Student: Which surface of the target, an AAA family ATPase from Gammaproteobacteria, does this minibinder cover?

The target is: MAKRNSQGKSVLWVEKYRPQTLSECLLPTTYRETFEGFITRGEMPNLLLSGPTGIGKTSIVQALANDMQRDTITINSTTESNLDTIRDRVIKFASTRGFGGEKAVIFDEADFLNKVHSQPALSRCIEQFINCRYLLTCNEPNKIIPRLKSRLMEFDLNFTNDENLELVETYTDRACDILDREQIAHQRGDVDEIVEYYFPDFRKTLNELHRSSVTGILLPLRKAA

The starting binder is: SEEDEELERVVAEILEAMKKFGGDIEKMKKFLKKVLDAHKNQRVMRAARRIYNLLNRASKRGEKKISADLLAEILDVLAKALAE

Predicted structure:
């Protein structure tokens, strides 16, 4: 968890502007409306979000859980793929009663979960603990076994070209808003260039914006030759 | 390289399309979507998206044809893409 120091002024922009709500997430309109629909109905499905690195998969599932007031734990499947550990954590968390809200378990990079033991065990947990929701992210959805996929509502964040045209403009608008909040003079064309260079990775875009703003004016993108 | 040659061909196609359409913004937006669908080269895609968004912003301002100022911006995008 990133912490603001007591002075608050040395926080990296990627941490300061980390999305906390779905409205702060950067999504094409159709995806935004669908996820907002879950919030409006008050019903979170078990989810699998797939897509490229940096598109914000983990931020989206965390923001959705926040907006729906669910307590969460996050299991990083790259570092914690042992079946017994995962089962114990899920069972312990899912078995406790959530007062004031339901619970959600986030599996980051679930495509790293062992197909023979861990994924079937997770599929069984979903069947047994129906009051808990399960939010999975992955890059390669074909590594998720069919039995587990059948229990998940899948969303593919490998967006179409039309969706990416919309998303790039959304990225630029958000970047300009951040620069305005930080009181950094900028030209939109320079922001466009930075956004496109790192697209679809907004974290890299925001890091570049931050380091290119240290003088108080946004400097143009400096590319390695 | 093959990527450089692909980019050079696309740049030429964009310039030719602007002449063919008489600078019509909506026709150029449609053409750039076809470029995005036909190519996976990241330099091509970045340039095509940049130009599309410039055109789309101009369209939202009520412009129907590419102005001299807009053309200068488009040519700058193409020049920077070729220099990468």
């Amino acid at each position: 968890m990133a912490k603001r120091n007591s002075q608050g002024k040395s926080v990296l922009w990627v941490e300061k502007y980390r999305p906390q709500t779905l409205s702060e997430c950067l999504l094409p309109t159709t995806y935004r409306e669908t996820f907002e629909g879950f919030i409006t109905r008050g019903e979170m499905p078990n989810l699998l979000l797939s897509g490229p690195t940096g598109i914000g998969k983990t931020s989206i599932v965390q923001a959705l859980a926040n907006d729906m007031q669910r307590d969460t734990i996050t299991i990083n499947s790259t570092t914690e793929s042992n079946l017994d550990t995962i089962r114990d954590r899920v069972i312990k968390f899912a078995s406790t009663r959530g007062f004031g809200g339901e619970k959600a378990v986030i599996f980051d990079e679930a495509d790293f979960l062992n197909k023979v033991h861990s994924q079937p065990a997770l599929s069984r947990c979903i069947e047994q603990f129906i009051n808990c929701r399960y939010l999975l992210t992955c890059n390669e959805p074909n590594k998720i076994i069919p039995r587990l996929k059948s229990r998940l509502m899948e969303f593919d964040l490998n967006f179409t070209n039309d969706e990416n045209l919309e998303l790039v403009e959304t990225y630029t608008d958000r970047a300009c808003d951040i620069l305005d909040r930080e009181q950094i003079a900028h030209q939109r064309g320079d922001v466009d260039e930075i956004v496109e260079y790192y697209f679809p990775d907004f974290r890299k875009t925001l890091n570049e914006l931050h380091r290119s703003s240290v003088t108080g004016i946004l400097l143009p993108l400096r590319k390695a030759a | 390289s093959e990527e450089d040659e692909e980019l050079e061909r696309v740049v030429a196609e964009i310039l030719e399309a602007m002449k063919k359409f008489g600078g019509d913004i909506e026709k150029m937006k449609k053409f750039l979507k076809k470029v995005l669908d036909a190519h996976k080269n990241q330099r091509v895609m970045r340039a095509a998206r940049r130009i599309y968004n410039l055109l789309n912003r101009a369209s939202k301002r009520g412009e129907k044809k590419i102005s001299a100022d807009l053309l200068a911006e488009i040519l700058d995008v193409l020049a920077k893409a070729l220099a990468e």

Tutor: A mostly helical patch, where the target's Leu165 and Phe199 sit among acidic Asp162, Glu169, Asp192, Glu193 and Glu196. Residues numbered up to 84 here are the binder's, and higher ones the target's. Structures and binding effects alike are computed predictions, not measurements. Each candidate is compared with the baseline, the best design so far.

Student: Take arginine 50 to threonine, asparagine 53 to glutamine and arginine 57 to leucine. On helix 3, Arg50 lies against Asp192, Glu193 and Glu196, Asn53 grazes Leu165, Val168 and Glu169, and Arg57 forms salt bridges with Glu169 and Asp192. Would the complex be more or less stable?

Tutor: Much less stable, by prediction, with no reliable placement. Removing two positive charges from an acidic surface probably contributes.

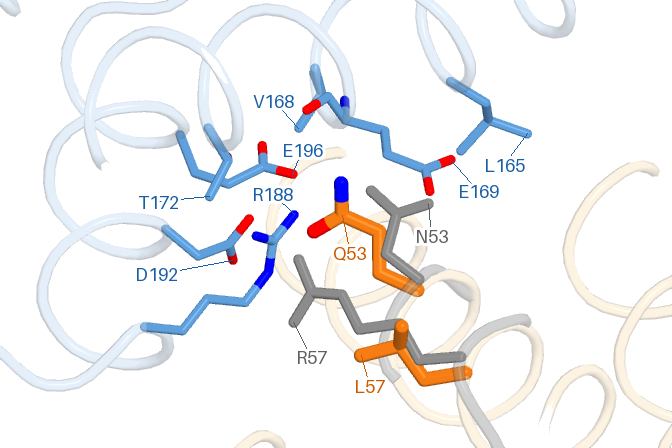
Asparagine 53 to glutamine and arginine 57 to leucine near Glu169 and Asp192, with old side chains gray, new ones orange and target residues blue. Each close-up shows one of several predicted models, with close polar atoms joined by dashes; the text follows the consensus of the predictions, so the two can differ.

Student: Next come glutamate 8 to alanine, tyrosine 52 to histidine and asparagine 53 to glutamine. Glu8, on helix 1, has no lasting contact, Tyr52 rests on Leu165, and Asn53 only grazes the target. Does this bind more tightly?

Tutor: Yes, predicted binding is tighter, and all three enter the baseline. Ala8 makes no steady contact, His52 still meets Leu165, and Gln53 hydrogen-bonds to Glu169 and Thr172. Glutamine's extra reach may explain the gain, though it isn't isolated.

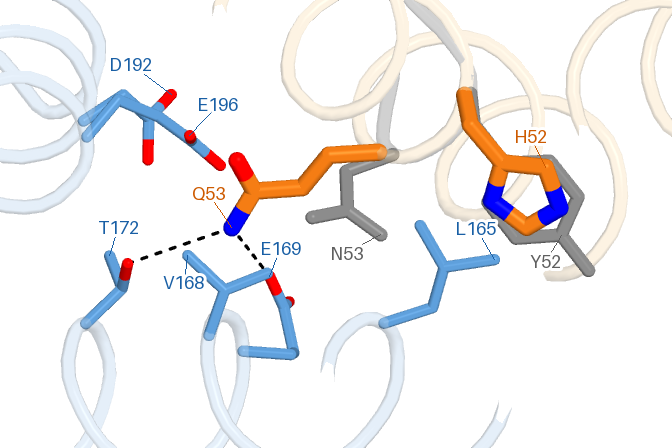
Asparagine 53 to glutamine and tyrosine 52 to histidine near Leu165, Glu169 and Thr172.

Student: Asp37, on helix 2, hydrogen-bonds to Asn161, which Met45 brushes. What do aspartate 37 to arginine and methionine 45 to tryptophan do?

Tutor: They greatly weaken predicted binding, leaving the docking uncertain. Two bulkier side chains may crowd Asn161.

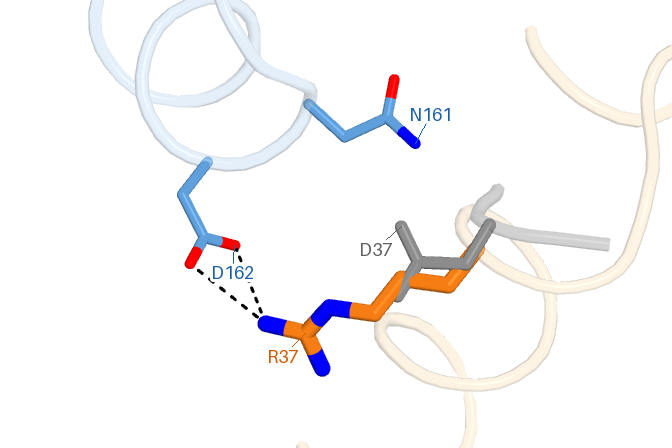
Aspartate 37 to arginine beside Asn161 and Asp162.

Student: Consider leucine 36 to tyrosine, arginine 50 to glutamine and glutamate 84 to threonine. Leu36 nestles against Asn161 and Leu165, Arg50 now pairs with Asp192 and bonds to Gly189's backbone, and terminal Glu84 pairs with Lys223. Is affinity better?

Tutor: No, predicted affinity is far poorer, with no dependable pose. Lost salt bridges or tyrosine's bulk could be responsible.

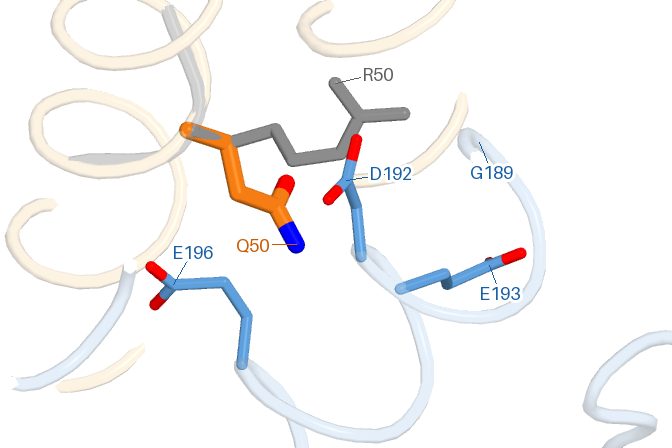
Arginine 50 to glutamine, overlaid on the baseline pose near Gly189 and Asp192.

Student: Arg46 leans on Glu196 and Tyr197, and Glu84 pairs with Lys223. With arginine 46 to glutamine and glutamate 84 to glutamine, would binding suffer?

Tutor: Yes, it is predicted to suffer. Gln46 touches Glu196 and hydrogen-bonds to Tyr197's backbone, but Gln84 lets go of Lys223. The new bond apparently cannot make up for the lost charges.

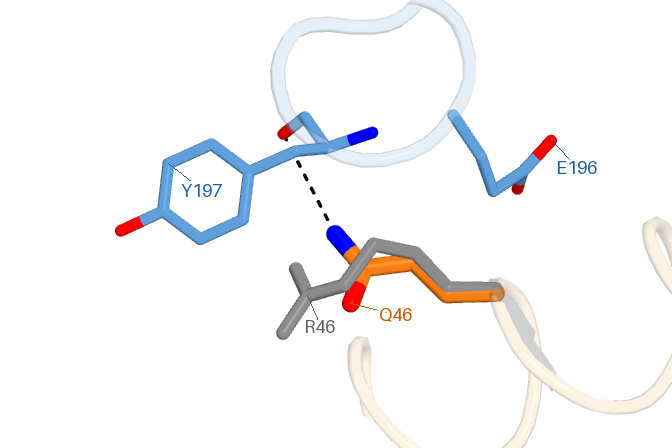
Arginine 46 to glutamine beside Glu196 and Tyr197.

Student: Leu36 covers Asn161 and Leu165, while Arg49 lies across Leu165 and Phe199 and pairs with Glu196. Is a candidate with leucine 36 to isoleucine and arginine 49 to isoleucine worse?

Tutor: Yes, far worse in the prediction, with no trustworthy arrangement. Isoleucine can imitate arginine's greasy stem, but lacks its reach and charged tip.

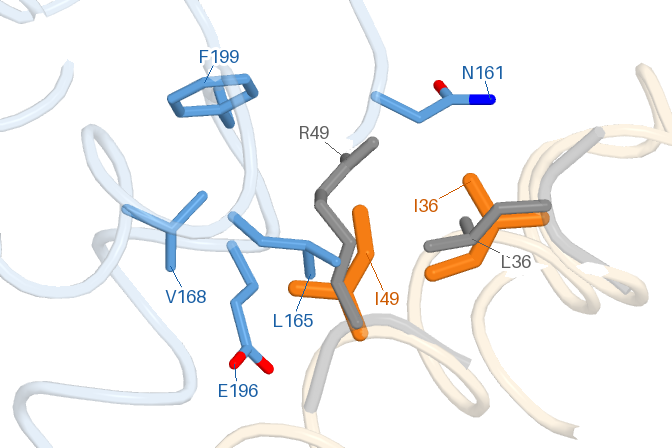
Arginine 49 to isoleucine and leucine 36 to isoleucine near Asn161, Leu165 and Glu196.

Student: With leucine 36 to methionine, beside Asn161 and Leu165, and arginine 46 to glutamine, beside Glu196 and Tyr197, how does stability change?

Tutor: Computed stability falls sharply. Yet Met36 keeps leucine's contacts, including the backbone hydrogen bond to Asn161, and Gln46 bonds to the backbones of Glu196 and Tyr197. Arg49 gains packing, while Arg50 leaves Glu196 and Glu84 loses its salt bridge. These contacts don't explain so large a drop.

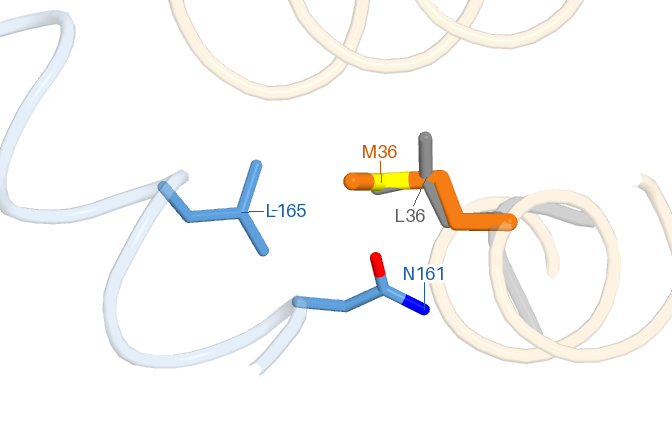
Leucine 36 to methionine against Asn161 and Leu165.

Student: Asp37 bonds to Asn161, and Arg49 pairs with Glu196. Do aspartate 37 to glutamate and arginine 49 to proline tighten binding?

Tutor: No, modelled binding is much weaker, and the binder has no clear position. Proline removes the charge and probably disrupts helix 3.

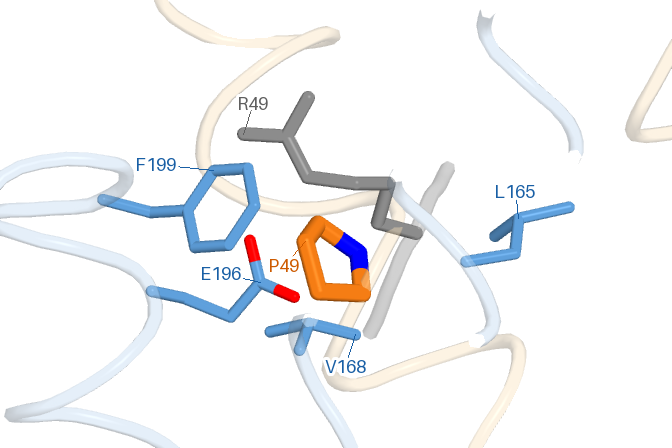
Arginine 49 to proline, overlaid on the baseline pose near Leu165, Glu196 and Phe199.

Student: Asn41, in a loop, has no steady contact, and Arg50 engages Gly189, Asp192 and Glu196. What do asparagine 41 to glutamine and arginine 50 to histidine do?

Tutor: They strengthen predicted binding, and both join the baseline. Gln41 stays clear, and His50 rests on Asp192 and Glu196 without a salt bridge. Arg46 gains hydrogen bonds to the backbones of Glu196 and Tyr197, and Arg49 reaches Val168. Perhaps the compact ring lets its neighbours settle, but neither mutation appears alone.

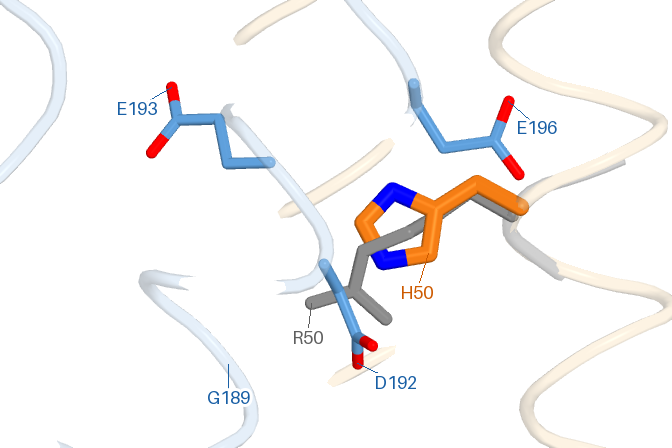
Arginine 50 to histidine beside Asp192 and Glu196.

Student: Now combine leucine 36 to isoleucine, aspartate 37 to glutamate and arginine 49 to isoleucine. Leu36 and Asp37 hold Asn161, and Arg49 spans Leu165, Val168, Glu196 and Phe199. Does affinity improve?

Tutor: No, expected affinity is far poorer. Ile36 still packs but loses its backbone bond, Glu37 merely skims Asn161, and Ile49 loses Phe199 and the salt bridge. Arg46 and Gln53 also shed hydrogen bonds. Packing alone seems insufficient here.

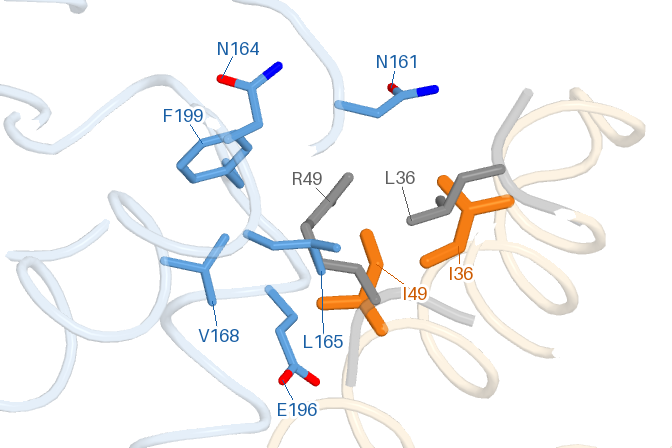
Arginine 49 to isoleucine and leucine 36 to isoleucine near Asn161, Val168 and Phe199.

Student: Would binding suffer from aspartate 37 to glutamate and arginine 49 to glutamate, changing the partners of Asn161 and Glu196?

Tutor: Yes, severely, according to the prediction, and no convincing complex forms. Glu49 would probably repel Glu196.

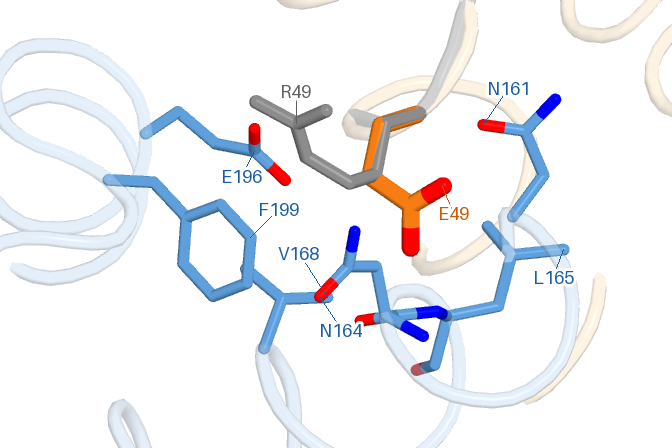
Arginine 49 to glutamate, overlaid on the baseline pose near Glu196 and Phe199.

Student: Arg46 bonds to the backbones of Glu196 and Tyr197, Gln53 bonds to Glu169 and Thr172, and Lys80, on helix 4, pairs with Glu193. Are arginine 46 to glutamine, glutamine 53 to glutamate and lysine 80 to arginine together worse?

Tutor: Yes, predicted binding is far worse, with the placement unresolved. Glu53 cannot donate hydrogen bonds as glutamine does and would face negative Glu169, making it one plausible cause.

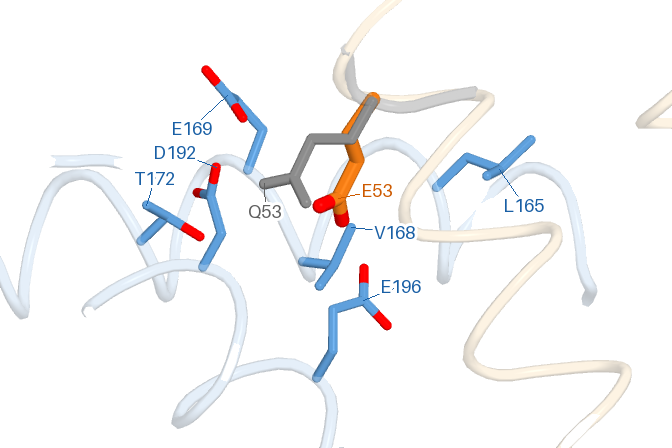
Glutamine 53 to glutamate, overlaid on the baseline pose near Glu169 and Thr172.

Student: Take glutamine 53 to isoleucine, leucine 54 to glutamine and arginine 57 to threonine. Gln53 holds Glu169 and Thr172, Leu54 grazes Asp192, and Arg57 bridges Glu169 and Asp192 beside positive Arg188. More or less stable?

Tutor: The modelled complex is much less stable. Ile53 rests on Val168, Gln54 grazes Asp192, and Thr57 only brushes Arg188. Lys60 picks up Glu169, but that and relief from Arg188's charge apparently cannot replace the lost polar network.

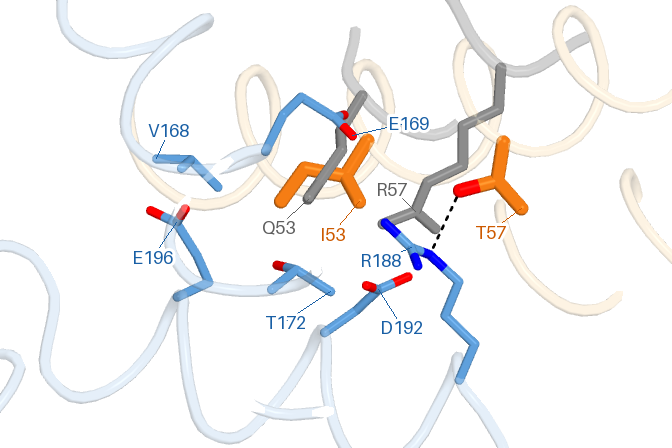
Glutamine 53 to isoleucine and arginine 57 to threonine near Val168, Glu169 and Arg188.

Student: Arg57 pairs with Glu169 and Asp192, and Lys80 with Glu193. Do arginine 57 to tyrosine and lysine 80 to arginine give tighter binding?

Tutor: No, predicted binding is far weaker, without a credible pose. Position 80 stays positive, so suspicion falls more on neutral Tyr57.

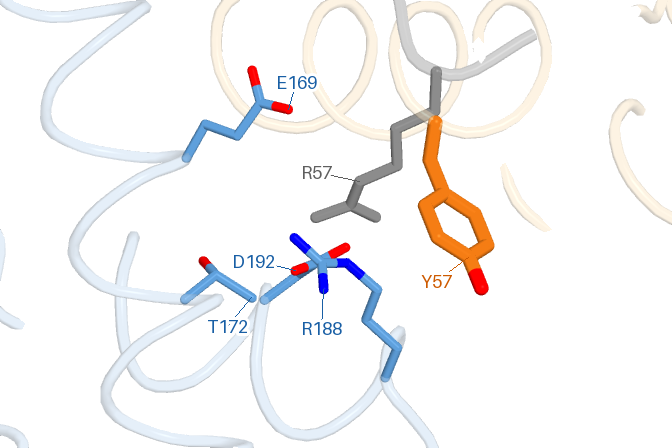
Arginine 57 to tyrosine near Glu169, Arg188 and Asp192.

Student: What about leucine 36 to serine, arginine 49 to isoleucine and arginine 57 to glutamine? Leu36 covers Leu165, and the arginines pair with Glu196, Glu169 and Asp192.

Tutor: They weaken computed binding drastically, and the docking is unreliable. Hydrophobic cover and salt bridges probably go together.

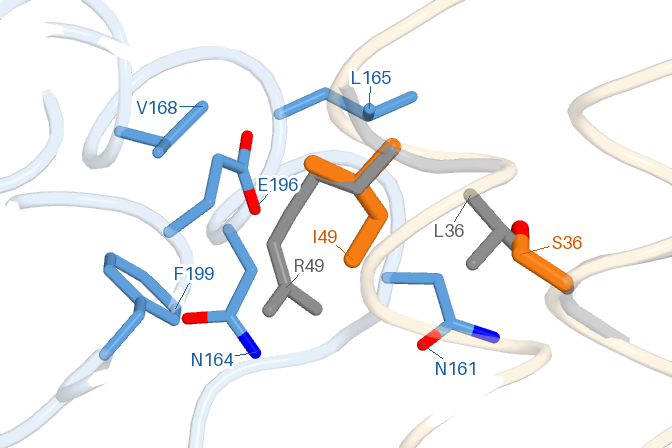
Arginine 49 to isoleucine and leucine 36 to serine, overlaid on the baseline pose near Leu165 and Glu196.

Student: Arg49 reaches Glu196 and Phe199, while Leu54 skims Asp192. Do arginine 49 to histidine and leucine 54 to isoleucine improve affinity?

Tutor: No, predicted affinity is much poorer, with no settled pose. Histidine, shorter and mostly neutral, probably cannot fill arginine's role here.

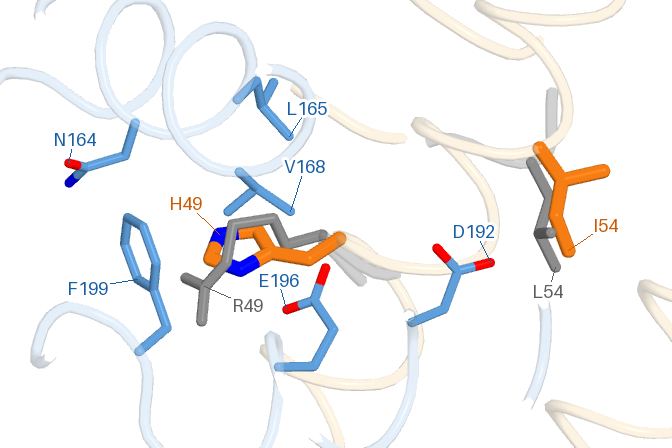
Arginine 49 to histidine and leucine 54 to isoleucine near Asp192, Glu196 and Phe199.

Student: Leu36 touches Asn161 and Leu165, and Lys80 pairs with Glu193. Would leucine 36 to histidine and lysine 80 to alanine hurt binding?

Tutor: Yes, heavily, by prediction, and the placement is doubtful. Histidine may suit Leu165 poorly, and alanine cannot form a salt bridge.

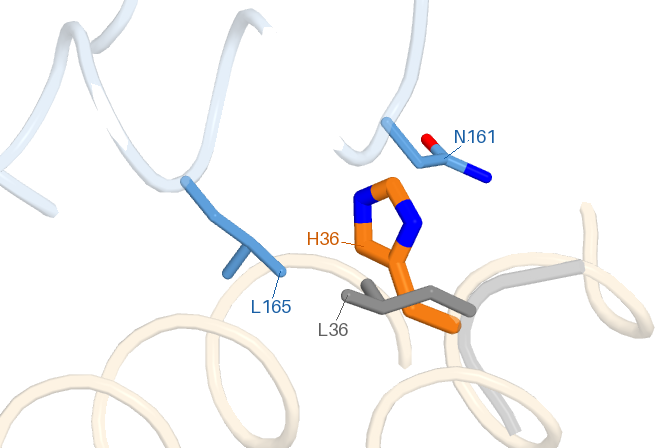
Leucine 36 to histidine, overlaid on the baseline pose near Asn161 and Leu165.

Student: Which design comes out best?

Tutor: The baseline carrying Ala8, Gln41, His50, His52 and Gln53. It has a confidently modelled interface and is predicted to bind far better than the start.

Its sequence is: SEEDEELARVVAEILEAMKKFGGDIEKMKKFLKKVLDAHKQQRVMRAARHIHQLLNRASKRGEKKISADLLAEILDVLAKALAE

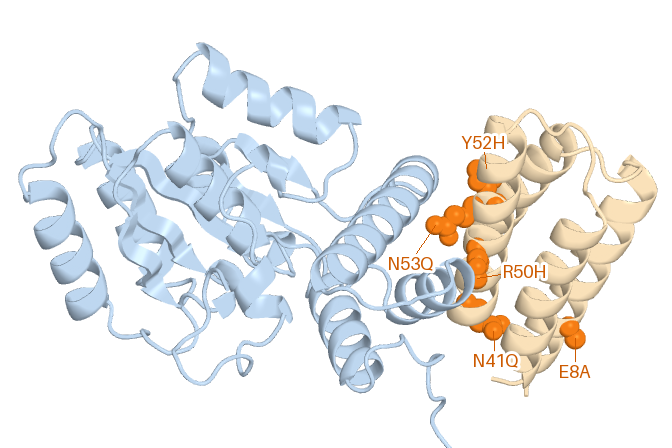
The final complex, with the target pale blue, the binder pale orange and side chains that differ from the start as orange spheres.

Student: So what does this target want from a binder?

Tutor: The predictions favor positive side chains facing its acids: Lys33 at Asp162, Arg49 at Glu196, Arg57 between Glu169 and Asp192, and Lys80 at Glu193. Arg49 also supplies a long stem across Leu165, Val168 and Phe199, and Arg46 grips the backbone of Glu196 and Tyr197. They favor Leu36 and short, polar Asp37 at Asn161, His52 on Leu165, and a neutral hydrogen-bond donor, Gln53, at Glu169 and Thr172. Position 50 needs no salt bridge, as histidine serves there.

They disfavor acids at 49 or 53, proline in helix 3, loss of charge at 46, 49 or 57, and even similar replacements for Leu36. Every candidate combines mutations, so each single-position preference remains an inference.